# Redesigning a nanobody against an ArsR-family regulator, one change at a time

Target, a transcriptional regulator of the ArsR family from Cyanobacterium (possibly one domain of it): MPSSNLSGMLTCFRALSDPIRLNVINLLQEKEMCVGDICLALKIAQPKLSFHLRVLRESGLLQTRQEGRWIYYRLNPLQFQALIESLAQSASD

Starting binder, a 120-residue nanobody: QVQLQESGGGLVQAGGSLRLSCAASGSVSNILSMGWYRQAPGKQRELLASITTAGVTSYADSVKDRFTISRDNAKNTVYLQINSLKPEDTAVYYCNSDYEDDDGLAENYWGQGTQVTVSS

Predicted structure:
Amino acid sequence: MPSSNLSGMLTCFRALSDPIRLNVINLLQEKEMCVGDICLALKIAQPKLSFHLRVLRESGLLQTRQEGRWIYYRLNPLQFQALIESLAQSASD
Amino acid sequence: QVQLQESGGGLVQAGGSLRLSCAASGSVSNILSMGWYRQAPGKQRELLASITTAGVTSYADSVKDRFTISRDNAKNTVYLQINSLKPEDTAVYYCNSDYEDDDGLAENYWGQGTQVTVSS
């Protein structure tokens, strides 16, 4: 049950509580993106973006995929499914 | 640089169990998460379970009642306990790590895989 992993779920919600990280999540809903493309889309410098990407990766909400020398960031569907189920349980009466 | 070595696969009867291990070596303090994937012949590699250094776990619906991911930080090893095995679980099982280099850039590392074969 999600309650046995409460500190992990709290980590996820804290990771989402930032406007830059929410914008990253929104960008990645349509496609995987490399760090350079995310920097351009959000108009922020790479060291600042990399900090936010690390917070999201440590929470389990983001994953990476390597293709050649490029790293693509993507949403972790397993973790988002877990969050959706937790929130749906709270909303169901 | 990180190297991943899977072990624990083999031939097992339906209904049986195995514990897969993935030992990480090298710059292991830079690993942010590890995951288990599997790939049957002719199929795409599928994500089964993941665990972050913060201890956040997630599971594919198809396996969440039968598989458990865990880690031993002292050994830099992640385990996948796979129970109630079915012939459709037959695949090569791969370990993956999400690694961050000193410049804050992500890298992925894969193990060579370990074969799990479930006979009826």

ArsR-family proteins are bacterial DNA-binding regulators, many of which respond to metal ions. Every structure and outcome below was computed; nothing was measured in a laboratory. Binder residues are numbered sequentially along the chain, not by an antibody scheme.

In the starting model, the target offered a mixed surface. Its helices supplied Arg54, Arg57 and Glu58, with Leu78, Gln79 and Glu85 further along, and its strands supplied Thr64 and Tyr73. The binder's CDR3 met the arginines and strands: Asp98 and Glu100 formed salt bridges, Ala106 sat against Thr64 and Tyr73, and Asn108 hydrogen-bonded to Thr64. CDR2 covered Gly8, Glu58, Leu78 and Gln79, while Leu32 in CDR1 lay against Arg57 and Glu58.

Each trial altered the best design so far, called the parent. A variant became the new parent only if it was predicted to be better.

## Trial 1: G55R and N108S

Two changes came together. Gly55, in CDR2, had no steady contact with the target. Asn108, in CDR3, hydrogen-bonded to the target's Thr64 and rested against it.

The result was a large predicted loss, and the parent stayed. The model found no dependable placement for this variant, so there were no new contacts to compare. Serine is shorter than asparagine and may have reached Thr64 less well, but the bulky, charged Arg55 could equally have been to blame.

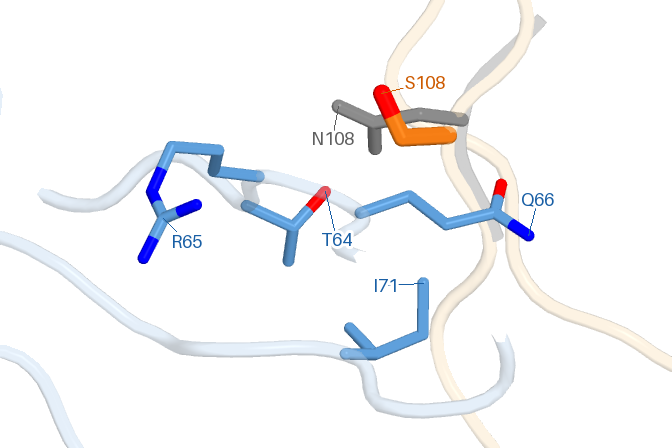
N108S, with the old side chain in gray, the new one in orange and target residues Thr64, Arg65, Gln66 and Ile71 in blue. The close-ups each come from a single predicted structure, whose polar contacts are dashed; only those that persist from model to model count as bonds in the text.

## Trial 2: T57S and E100R

Thr57, in CDR2, only grazed the target's Gln79. Glu100, in CDR3, did far more, lying along Arg54 and forming salt bridges with both Arg54 and Arg57.

This pair was expected to be a much weaker binder, so the parent was kept. Again the model gave no reliable pose. Putting an arginine where two target arginines had been paired with a glutamate probably replaced attraction with repulsion, though this trial alone could not separate the two changes.

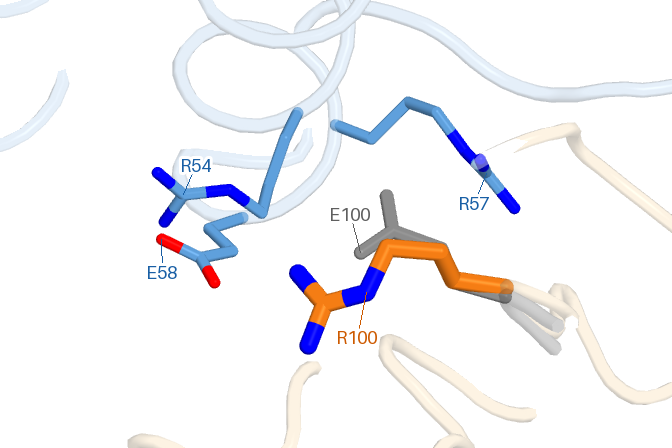
E100R, shown with target residues Arg54, Arg57 and Glu58.

## Trial 3: A106W

Ala106, in CDR3, was a small side chain resting on the target's Thr64 and Tyr73. Tryptophan is greasy too, but very much larger.

The model predicted a large loss and could not place the variant with confidence. The parent was unchanged. The likeliest reason is size: a closely packed spot may not have had room for a double ring.

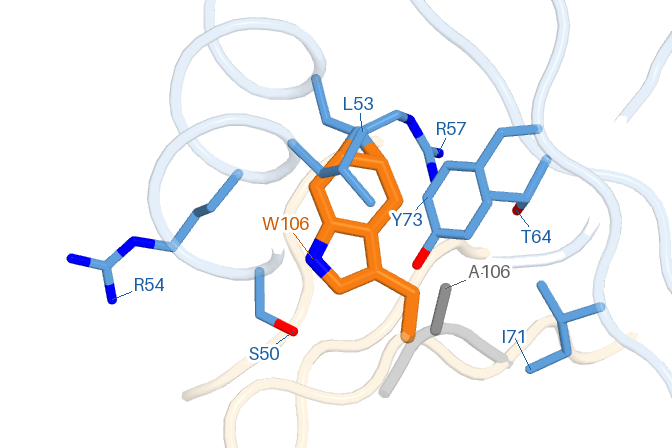
A106W, shown with target residues Ser50, Leu53, Arg54, Arg57, Thr64, Ile71 and Tyr73.

## Trial 4: A106V

The same alanine was changed to valine, a much more modest increase in greasy bulk.

This was a predicted gain, and the variant became the new parent. Val106 now lay against the target's Arg57 and Ile71. Elsewhere, Tyr37 gained a hydrogen bond to Arg74 and Asn108 gained one to the backbone of Thr64, while Thr52 lost its bond to the backbone of Glu58. A slightly larger greasy side chain probably filled the spot better than alanine had.

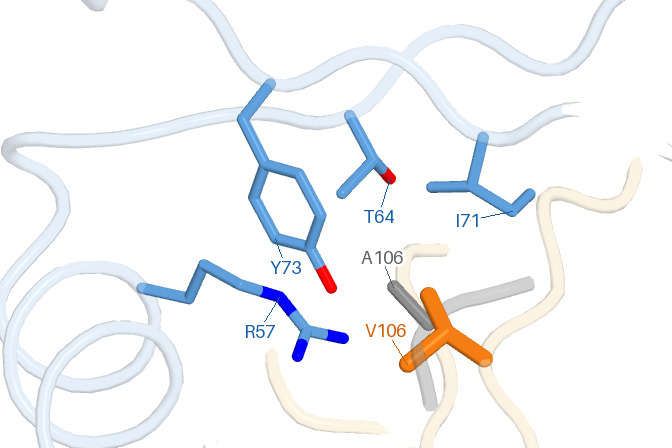
A106V, shown with target residues Arg57, Thr64, Ile71 and Tyr73.

## Trial 5: L32Q and D101R

Leu32, in CDR1, sat against the target's Arg54, Arg57 and Glu58. Asp101, in CDR3, was only lightly in contact with Arg54.

Together the changes brought a large predicted loss, and the parent held. Gln32 kept only slight contact with the same three residues, and Arg101 had no steady contact. Three new hydrogen bonds appeared, from Thr52 to the backbone of Glu58 and from the backbones of Asp103 and Gly104 to Gln46 and Ser50. Against that, Asp98 lost its salt bridge with Arg57, Tyr99 its backbone hydrogen bond to Arg57, and Tyr37 its bond to Arg74. An added positive charge near target arginines may have contributed, as may the loss of a greasy side chain.

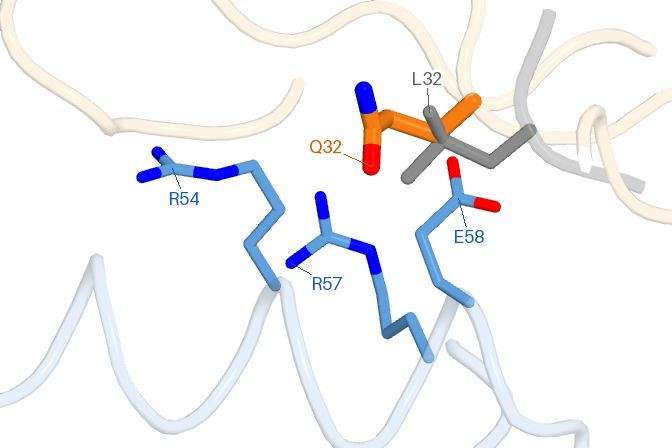
L32Q, shown with target residues Arg54, Arg57 and Glu58.

## Trial 6: D98Y and E107L

Both residues belong to CDR3. Asp98 formed a salt bridge with the target's Arg57 and a hydrogen bond to Thr64; Glu107 hydrogen-bonded to Gln66.

The double variant was expected to bind far more weakly, and the parent remained in place. No trustworthy pose emerged. Both changes removed a negative charge, and leucine cannot hydrogen-bond through its side chain, so lost polar contacts are a reasonable explanation for the pair.

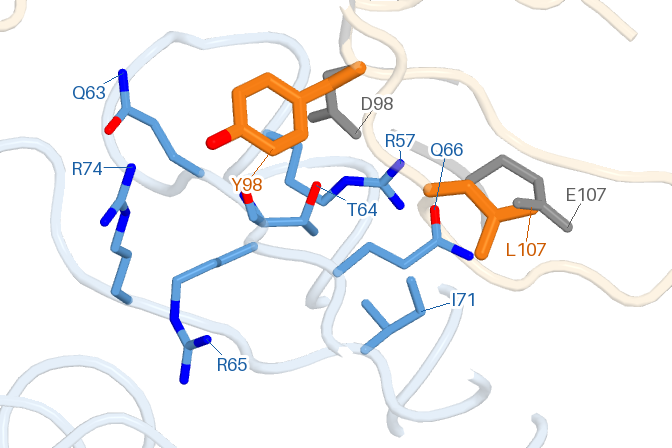
D98Y and E107L, laid onto the earlier design's pose, with target residues Arg57, Gln63, Thr64, Arg65, Gln66, Ile71 and Arg74.

## Trial 7: L32Y and D98S

Leu32 still rested on Arg54, Arg57 and Glu58 of the target, and Asp98 still held Arg57 and Thr64.

Here too the predicted loss was large, the pose was unreliable and the parent stayed. Serine carries no charge, so it could not have replaced the salt bridge to Arg57. Whether Tyr32 also did harm cannot be told from this pair.

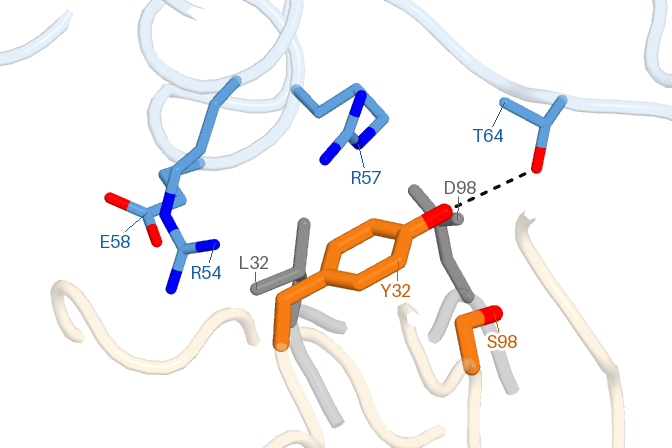
L32Y and D98S, shown with target residues Arg54, Arg57, Glu58 and Thr64.

## Trial 8: N108F

In the current parent, the side chain of Asn108 hydrogen-bonded to Thr64, including its backbone, and the backbone of Asn108 bonded to Gln66. Phenylalanine was tried in its place.

The variant was predicted to be a far weaker binder, with no settled placement, and the parent was retained. Phenylalanine is larger and has no side-chain group for hydrogen bonding, which probably cost the contacts to Thr64.

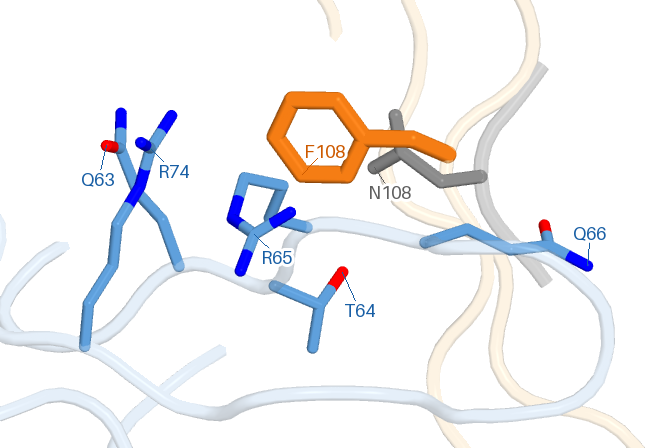
N108F, laid onto the earlier design's pose, with target residues Gln63, Thr64, Arg65, Gln66 and Arg74.

## Trial 9: N108Y

Tyrosine at the same position restored some ability to hydrogen-bond, through its hydroxyl group, while keeping the large ring.

The model again forecast a large loss and gave no firm pose, so the parent did not change. Since the hydroxyl did not rescue the design, the bulk of the ring is the likelier problem.

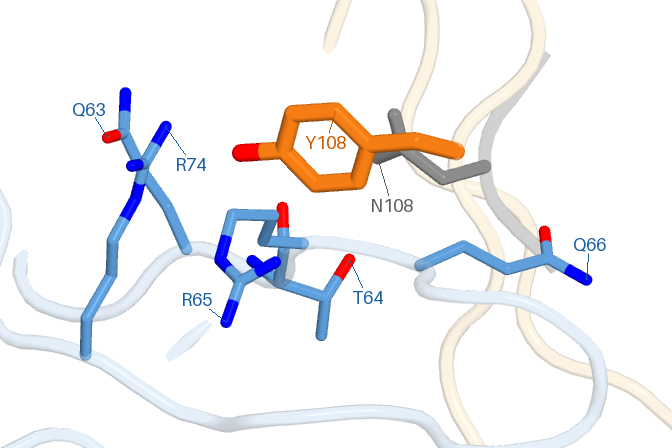
N108Y, laid onto the earlier design's pose, with target residues Gln63, Thr64, Arg65, Gln66 and Arg74.

## Trial 10: T57S

Thr57 made slight contact with the target's Asn5 and Gln79. Serine keeps the hydroxyl and drops a methyl group.

Predicted binding was about the same, so the parent was kept. Ser57 still grazed Gln79, Ser58 gained a hydrogen bond to Gln79, and Tyr37 lost its bond to Arg74. A small change at the edge of the interface probably had little to disturb. It also suggests that E100R caused most of the loss in Trial 2, although the parent was different then.

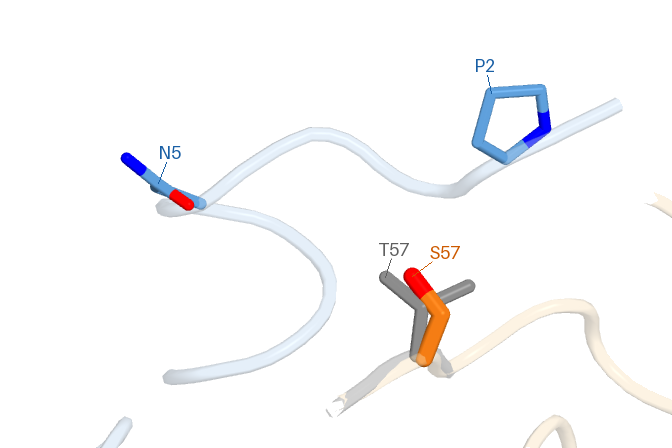
T57S, shown with target residues Pro2 and Asn5.

## Trial 11: N108D

Aspartate is almost the same size as asparagine, but carries a negative charge in place of a neutral amide. The contacts at stake were again those with Thr64 and Gln66.

A large predicted loss followed, without a dependable pose, and the parent stood. Because size barely changed, the charge itself probably suited this spot poorly.

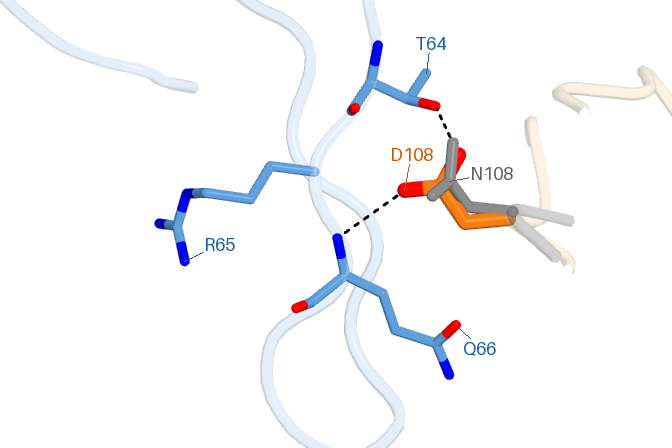
N108D, shown with target residues Thr64, Arg65 and Gln66.

## Trial 12: S50N

Ser50, in CDR2, made only light contact with the target's Asn76. Asparagine is longer and also polar.

This variant was expected to be a stronger binder and became the new parent. Asn50 lightly touched both Gln63 and Asn76, and the neighboring Ser58 gained a hydrogen bond to Asn76. A longer polar side chain probably suited these polar neighbors, though the direct contacts remained slight.

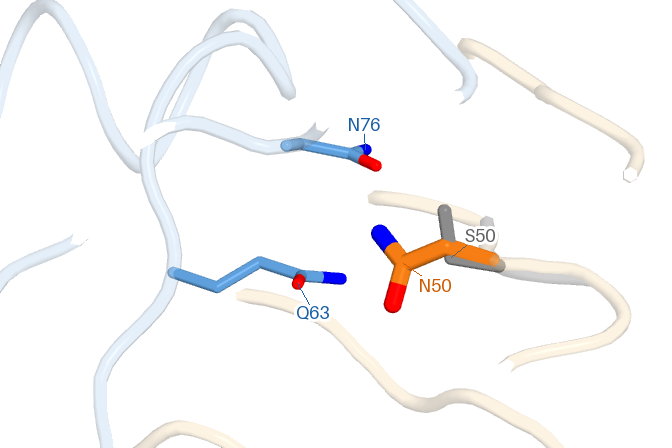
S50N, shown with target residues Gln63 and Asn76.

## Trial 13: V56I and S58N

Both positions are in CDR2. Val56 sat against the target's Gly8 and Thr11. Ser58 hydrogen-bonded to Asn76 and rested on Leu78 and Gln79.

The pair brought a large predicted loss, and the parent was not replaced. With no reliable pose, the cause is open. Both new side chains are larger, so crowding is plausible, but neither can be singled out.

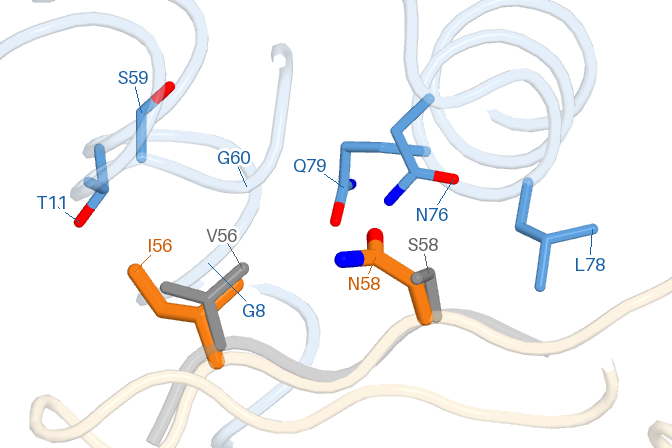
V56I and S58N, laid onto the earlier design's pose, with target residues Gly8, Thr11, Ser59, Gly60, Asn76, Leu78 and Gln79.

## Trial 14: E107Q

Glu107 hydrogen-bonded to the target's Gln66. Glutamine has nearly the same shape but no charge.

The outcome was a predicted loss, smaller than the large ones before it, and the parent stayed. Gln107 kept the bond to Gln66, but Asn108 lost its bond to the backbone of Thr64. That lost bond may account for some of the drop; the contacts do not show why it went.

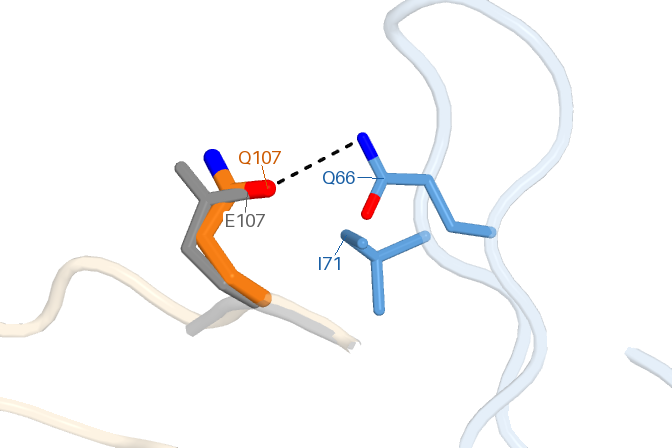
E107Q, shown with target residues Gln66 and Ile71.

## Trial 15: A54M and Y59I

Again both positions are in CDR2. Ala54 had no steady contact with the target, and Tyr59 only brushed Leu78.

The double variant was a predicted gain and became the new parent. Met54 now rested on Thr11 and Glu58, while Ile59 touched Leu78 as lightly as before. Thr52 hydrogen-bonded to the backbone of Glu58, and Val56 added contact with Ser59. The long, greasy methionine probably covered surface that alanine could not reach, but Y59I was never tested apart from it.

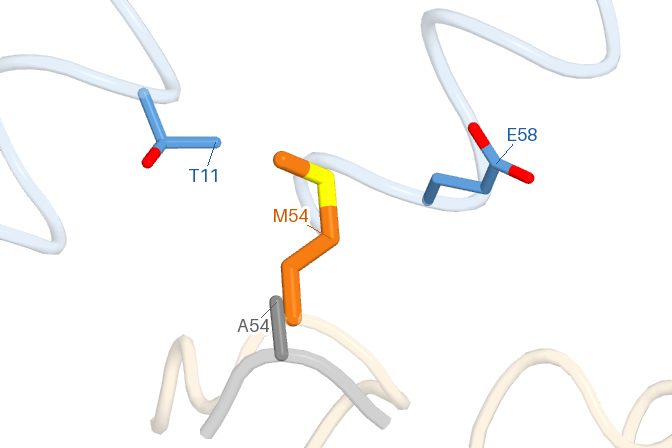
A54M, shown with target residues Thr11 and Glu58.

## Trial 16: V106Y

Val106 lay against the target's Arg57 and Ile71. Tyrosine put a large ring with a hydroxyl group there.

It was predicted to bind much more weakly, no confident placement was found, and the parent held. As with tryptophan, the side chain was probably too big for the space.

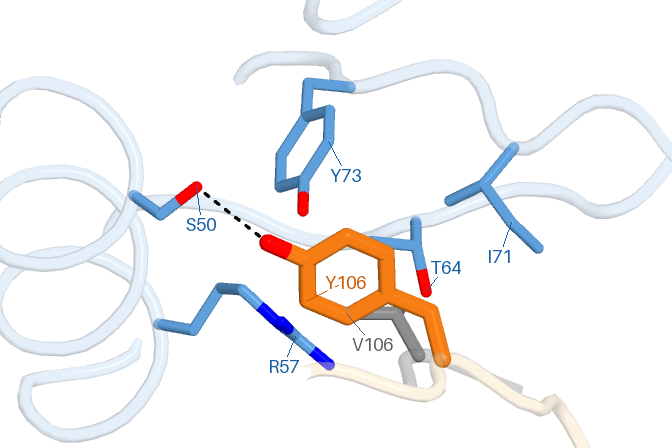
V106Y, shown with target residues Ser50, Arg57, Thr64, Ile71 and Tyr73.

## Trial 17: S58D

Ser58 hydrogen-bonded to the target's Asn76 and rested on Leu78 and Gln79. Aspartate is somewhat larger and negatively charged.

The model predicted a large loss, with no dependable pose, and the parent was left as it was. None of the three contacted residues carries a positive charge to balance the new negative one, which may be why it fitted badly.

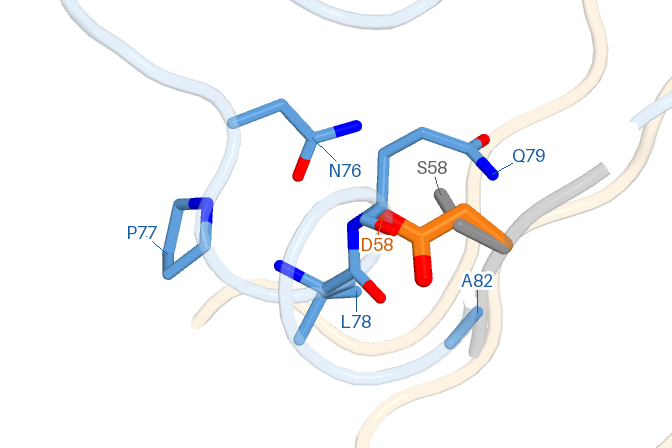
S58D, laid onto the earlier design's pose, with target residues Asn76, Pro77, Leu78, Gln79 and Ala82.

## The final design

The best design was the one from Trial 15, carrying S50N, A54M, Y59I and A106V. It showed a large predicted gain over the start, and the model was confident in its interface.

Final binder: QVQLQESGGGLVQAGGSLRLSCAASGSVSNILSMGWYRQAPGKQRELLANITTMGVTSIADSVKDRFTISRDNAKNTVYLQINSLKPEDTAVYYCNSDYEDDDGLVENYWGQGTQVTVSS

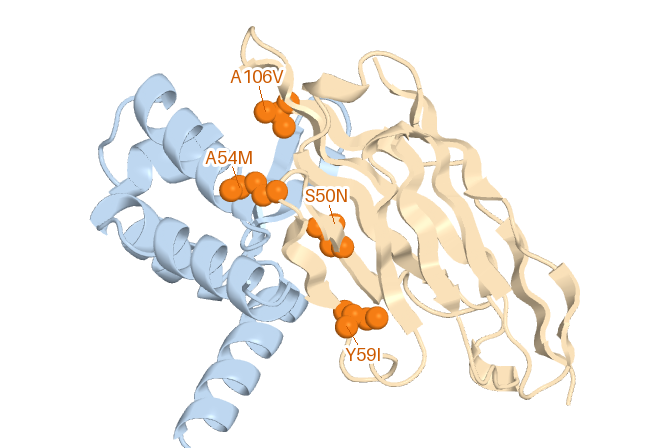
The whole final complex, with the target in pale blue, the binder in pale orange and the side chains that differ from the start as orange spheres.

## What this target wants from a binder

The predictions favor negative charge in CDR3 facing the target's Arg54 and Arg57. Asp98 and Glu100 filled that role, and every variant that replaced either was predicted to be much worse, though always alongside a second change. Glu107, near Gln66, also looked worth keeping: even the close match glutamine was a predicted loss.

Position 106 favored a compact, greasy side chain. Valine was predicted to beat alanine, while tryptophan and tyrosine both fared badly. Position 108 favored asparagine, with its neutral, hydrogen-bonding side chain close to Thr64. Phenylalanine, tyrosine and aspartate each failed alone in the model, and serine failed alongside G55R.

In CDR2, a longer polar side chain at position 50 was favored near Gln63 and Asn76. Methionine at 54 appeared useful against Thr11 and Glu58, with credit shared with Y59I. Small, neutral Ser58 looked best left alone: aspartate was predicted to do harm, and asparagine did poorly together with V56I. Position 57 tolerated serine. In CDR1, Leu32 seemed to suit the surface formed by Arg54, Arg57 and Glu58, but both replacements were tested only in pairs.

What to avoid, on these predictions, is positive charge facing the arginines, large rings at 106 or 108, and added negative charge at 58 or 108.